Tuning a nanobody against a DUF6881 protein

The target is a DUF6881 domain-containing protein from Pseudomonadota, possibly just one domain of it.

Target sequence: MNFIRVNWKHDLPSEPTTIYSEVDDSGWELRKVEVFANGAMGYASKLKSAGGTGLSKEPLPSLNEIAIDPQFDPVVISPDDFERIWKTAAS

Starting nanobody: QVQLQESGGGLVEAGGSLRLSCLGSGLISSFVSVGWFRQAPGKEREFVASIIIENGRTNYADSVKGRFTISRDNAKNTVYLQMSSLKPEDTAVYYCAGLKSDLSKVWGQGTQVTVSS

Folding the sequences together gives this model.
């Protein structure tokens, strides 16, 4: 089980600028939070979703694969950091 | 799922030019961006250039700035990489990749570019 934050460098209002994911050992997203430039948030889990956010229908790439594209800055985060943003988005 | 197919690779002398094409089996506007990556023998795959499909914003690796130009033609459903002033160190398999909103990529099969001295 890994928790990741991906900062995404772009100028599109329709795409998130920060993506938080809880990911199982096979790379499947279990929960996701998307944060947009205007501060709006979307979230998704198996049971609920909001803000247009959905769980990936494919395994996420590894952090190294994500990082080869300079638009992205992925990092591992703690479970507590993920849970904090999850509670903020899903409240 | 939209698939991508590269073409335009080949053998060219140093200082020469090539144009690579990346054709989508469906609308490339379904991708957030399309990029070119390359992998030389014994090296890791590296970023070359990308273009945001919606607004045309481009990004280039430092090693190719001023020599390579990425562009798109939405009517032809194609992304191009115009390569000029080619050097032997540009020799690689070139891949195009479409970025989806979930951070996954759709990769083409690759096209070989070989630059002889």
């Amino acid at each position: 089980m890994n928790f990741i934050r991906v900062n995404w460098k772009h100028d599109l209002p329709s795409e998130p600028t920060t993506i938080y994911s809880e990911v199982d050992d096979s790379g499947w997203e279990l929960r996701k939070v998307e944060v947009f430039a205007n501060g709006a948030m979307g979230y998704a889990s198996k049971l609920k979703s909001a803000g247009g956010t959905g769980l990936s229908k494919e395994p996420l790439p590894s952090l190294n694969e994500i990082a080869i594209d300079p638009q992205f800055d992925p990092v591992v985060i703690s479970p507590d950091d993920f849970e904090r943003i999850w509670k903020t988005a899903a409240s | 799922q939209v698939q991508l197919q590269e073409s335009g690779g080949g053998l060219v002398e140093a200082g020469g030019s090539l144009r690579l094409s990346c054709l989508g089996s469906g609308l490339i506007s379904s991708f957030v961006s399309v990029g070119w990556f390359r992998q030389a023998p014994g090296k890791e795959r590296e970023f070359v250039a990308s273009i945001i499909i919606e607004n045309g914003r481009t990004n280039y690796a430092d090693s190719v700035k001023g020599r390579f130009t990425i562009s798109r033609d939405n009517a032809k459903n194609t992304v191009y990489l115009q390569m000029s002033s080619l050097k032997p160190e540009d020799t690689a398999v070139y891949y195009c990749a479409g970025l989806k909103s979930d951070l996954s990529k759709v990769w083409g099969q690759g096209t070989q570019v070989t630059v002889s001295s």

The target's site combines a hydrophobic patch (V6, W8, I19, I66, F72) with loops bearing L12, Q71 and the acidic D11, E15, E58 and D69. Numbering is sequential along each chain and follows no antibody scheme. Nothing is measured in a lab: structures and effects alike are computed predictions. All mutations are in the binder and are made on the current lead, initially the starting nanobody.

Q: Is the K100G design predicted to bind less well than the current lead?

A: Yes, less well. In CDR3, K100 forms a salt bridge with target E58, whereas glycine makes no lasting contact. Losing that charge pair is the likely cost.

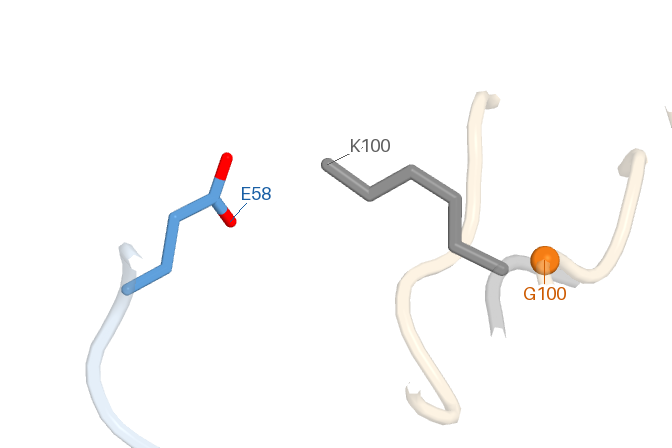
K100G beside target E58, with the old side chain in gray, the new in orange and target residues in blue. The close-ups each come from a single predicted structure, whose polar contacts are dashed; the discussion ignores those that don't recur across predictions.

Q: What happens to predicted binding with K105Y?

A: It gets weaker. This CDR3 lysine pairs with target D69, while the uncharged tyrosine only grazes target D69 and F72. Again, a positive charge appears to suit the acidic site.

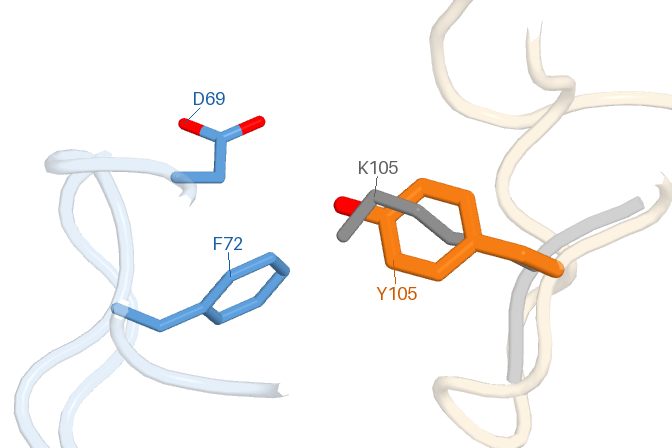
K105Y with target D69 and F72.

Q: Does the N59R design lose predicted affinity?

A: No, it is about the same. In CDR2, asparagine brushes target P70, and the longer arginine rests against target Q71 without evident benefit. The mutation is not kept.

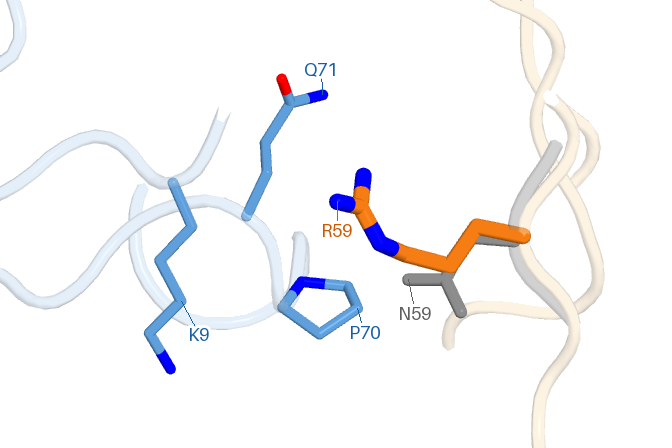
N59R with target K9, P70 and Q71.

Q: How do D102S and K105Y together change modelled affinity?

A: They probably lower it. In CDR3, position 102 shifts its hydrogen bond from target S56 to E58. Y105 hydrogen-bonds to target D69 but cannot replace the salt bridge. Since K105Y hurts alone, it may explain the decline.

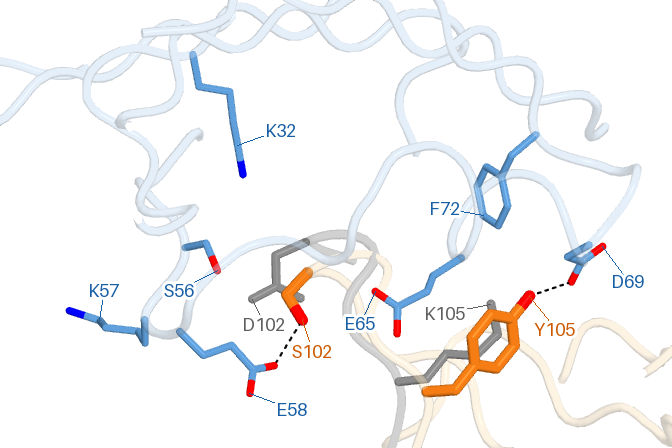
D102S and K105Y with target S56, E58 and D69.

Q: Is the design with S33K and D102Q expected to bind less well than the current lead?

A: Yes, far less well. Beforehand, S33 in CDR1 hydrogen-bonds to target Q71, and D102 to target S56. The mutant cannot be placed reliably on the target, so contacts cannot show which mutation is responsible.

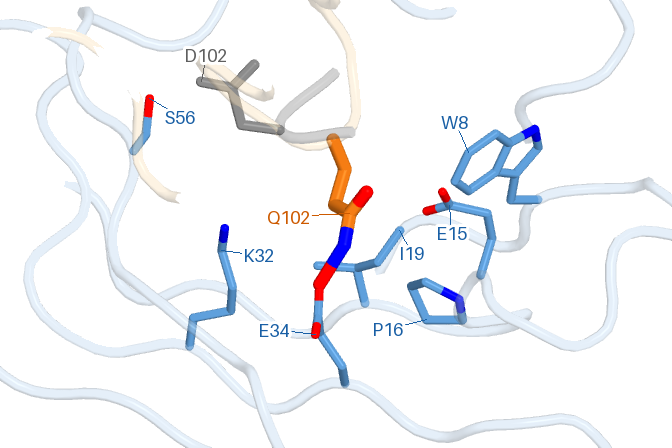
D102Q with target residues including E15, K32 and S56.

Q: What happens to computed binding with V32N and D102L?

A: It weakens. V32 in CDR1 lies against target W8 and E15, which the polar asparagine hardly reaches. L102 gives up the hydrogen bond to target S56 and only skims it and target K32. Either loss could matter.

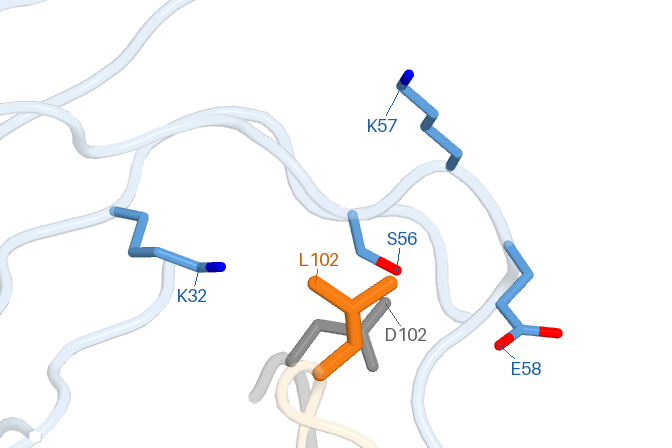
D102L with target K32, S56 and E58.

Q: Does the design with I52V and L103F lose predicted affinity?

A: Yes, it does. Position 52 in CDR2 still touches target L12. In CDR3, L103 nestles among target V6, W8, I19 and F72; phenylalanine adds target P61 and I66 but loses W8. The ring may fit this patch less well, though neither mutation is tested alone.

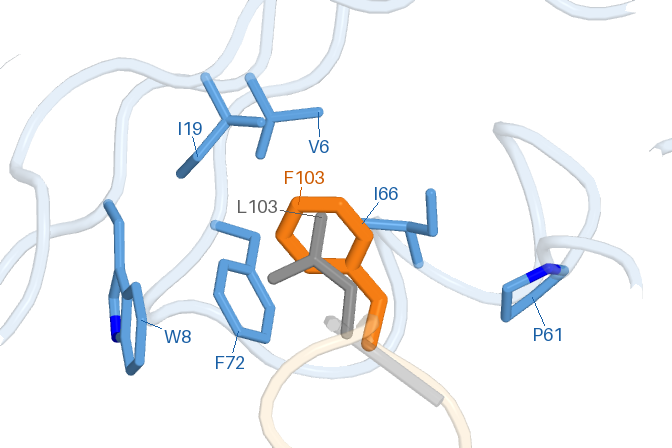
L103F among target V6, W8, I19, P61, I66 and F72.

Q: How do S33A and D102N change expected affinity?

A: They probably leave it unchanged. A33 loses the hydrogen bond to target Q71, while N102 keeps one to target S56 and adds one to target E58. The effects may cancel, or both may be small. Neither mutation is kept.

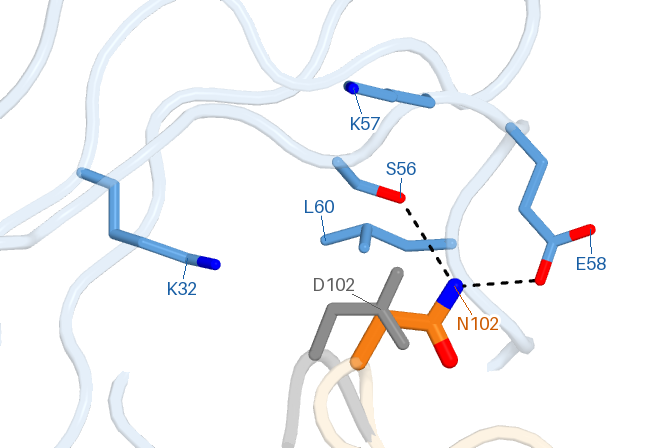
D102N with target S56 and E58.

Q: Is the design with S33N and E54Q predicted to bind less well than the current lead?

A: Yes, less well. N33 exchanges serine's hydrogen bond to target Q71 for faint contact with target D69 and Q71. Position 54 in CDR2 stays against target L12. That points toward position 33, without isolating it.

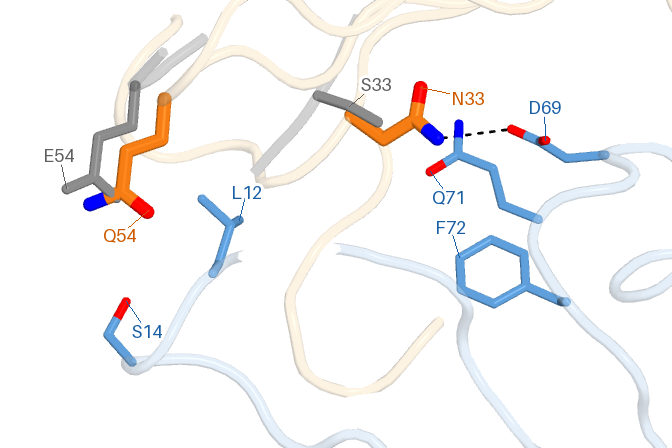
S33N and E54Q with target L12, S14, D69 and Q71.

Q: What happens to modelled binding with D102S alone?

A: It improves, and this design becomes the current lead. Serine hydrogen-bonds to target E58 instead of S56, and binder W107 gains contact with target I68. Replacing a negative charge with a small hydrogen-bond donor plausibly suits the nearby glutamate. Earlier, K105Y apparently masks this benefit.

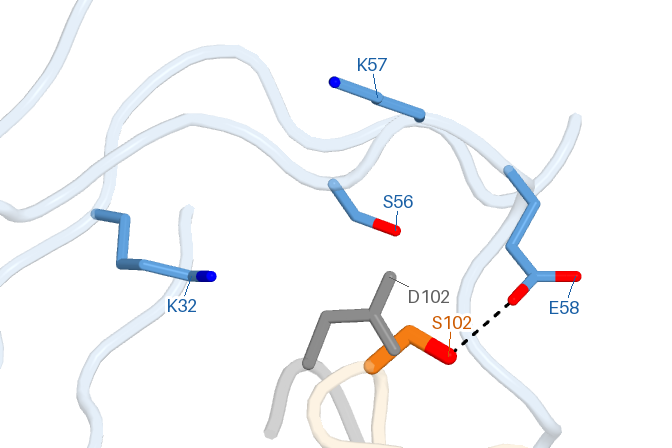
D102S with target K32, S56 and E58.

Q: Does adding S33I and E54M cost predicted affinity?

A: Yes, a great deal. I33 meets target W8 and F72 but gives up the bond to target Q71, and M54 loses its hold on target L12. The new hydrophobic contacts evidently do not compensate, though the blame cannot be divided.

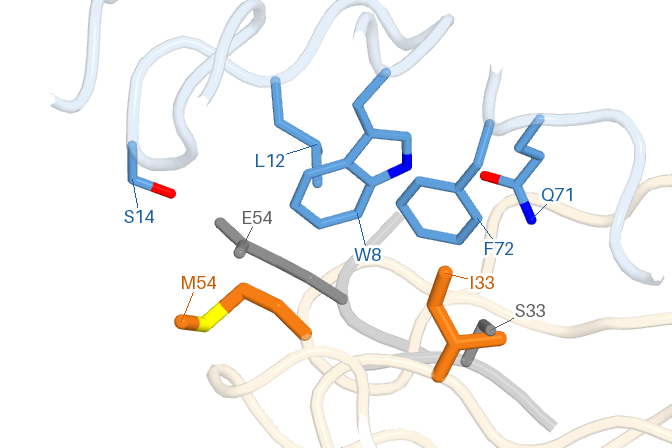
S33I and E54M with target W8, L12, Q71 and F72.

Q: How do R57K and N59R change computed affinity?

A: They probably raise it, and both join D102S in the current lead. In CDR2, R57 simply touches target D11 in the preceding lead, whereas K57 forms a salt bridge with it. R59 again reaches target Q71. N59R alone is neutral in the starting nanobody, which suggests that the lysine or the combination matters.

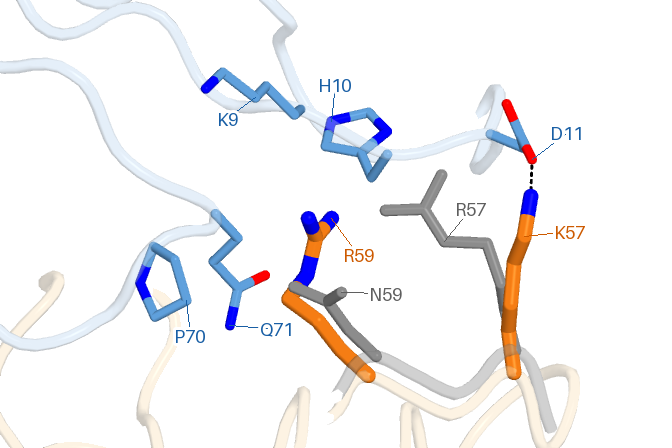
R57K and N59R with target D11, P70 and Q71.

Q: Is the design with V32T and I52F expected to bind less well than the current lead?

A: No, it is expected to bind better, and both mutations are carried forward. T32, similar in shape to valine, keeps contact with target W8 and adds E15. F52 extends from target L12 to H10 and Q71, and binder L99 regains target W8. Broader packing may explain the gain, which belongs to the pair.

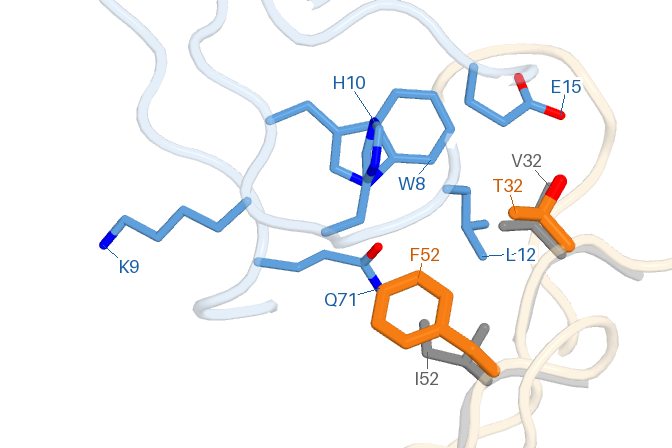
V32T and I52F with target W8, H10, L12, E15 and Q71.

Q: What happens to predicted binding with S104K?

A: It is roughly unchanged, so the current lead stands. This CDR3 position trades a hydrogen bond to target E58 for contact with target P61. Binder S102 resumes bonding to target E58, perhaps compensating.

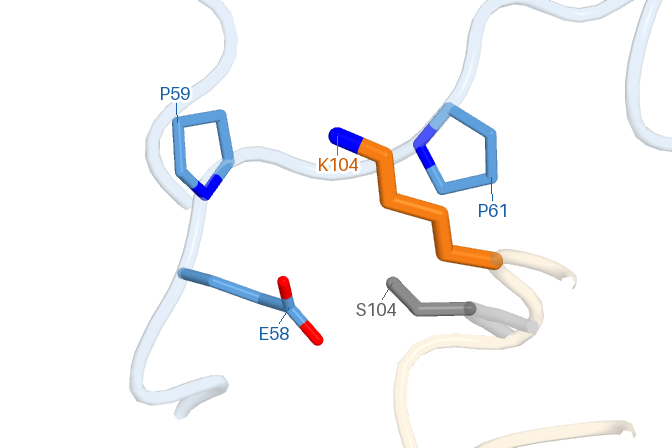
S104K with target E58, P59 and P61.

Q: Does the E54R design lose modelled affinity?

A: Yes, it does. E54 leans on target L12 and hydrogen-bonds to target S14, while arginine finds no stable partner. Even at an acidic site, extra positive charge does not automatically help.

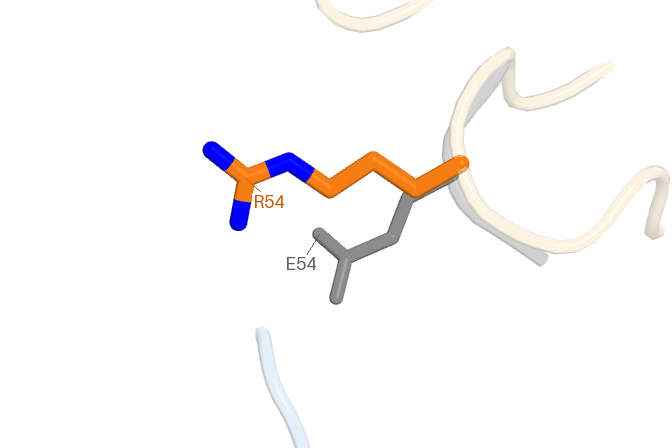
E54R, with the old binder laid onto the new pose and no target residue near enough to draw.

Q: How does S33K alone change predicted affinity?

A: It probably lowers it sharply. K33 keeps a hydrogen bond to target Q71 and forms a salt bridge with target D69, but binder K105 loses its own bridge to that residue. The long side chain may displace an existing partner at a position better suited to small residues.

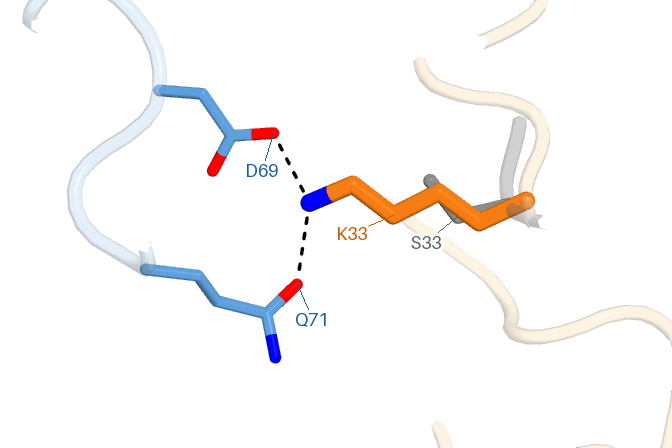
S33K with target D69 and Q71.

The best design carries V32T, I52F, R57K, N59R and D102S. It is predicted to bind far better than the starting nanobody, with a confidently modelled interface.

Final sequence: QVQLQESGGGLVEAGGSLRLSCLGSGLISSFTSVGWFRQAPGKEREFVASIFIENGKTRYADSVKGRFTISRDNAKNTVYLQMSSLKPEDTAVYYCAGLKSSLSKVWGQGTQVTVSS

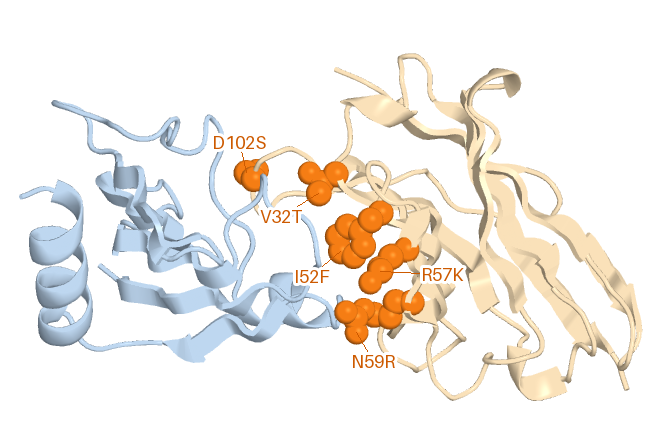
The final complex, with the target pale blue, the binder pale orange and the mutated side chains as orange spheres.

The predictions favor a binder that covers the target's hydrophobic patch with L99 and L103, and places lysines at 57, 100 and 105 opposite target D11, E58 and D69, respectively. Framework residues F37 and F47 lie along target I68 to P70. Also favored are a small, neutral serine at binder position 102, glutamate at 54 beside target L12 and S14, and, as a pair, a compact threonine at 32 against target W8 and an aromatic ring at 52 against target H10 and L12.

Binder position 33 fares best when small, as with serine bonding to target Q71: every design with a larger residue there is predicted to bind less well. The predictions also discourage removing the lysines at 100 or 105, placing arginine at 54 and, less certainly, enlarging L103.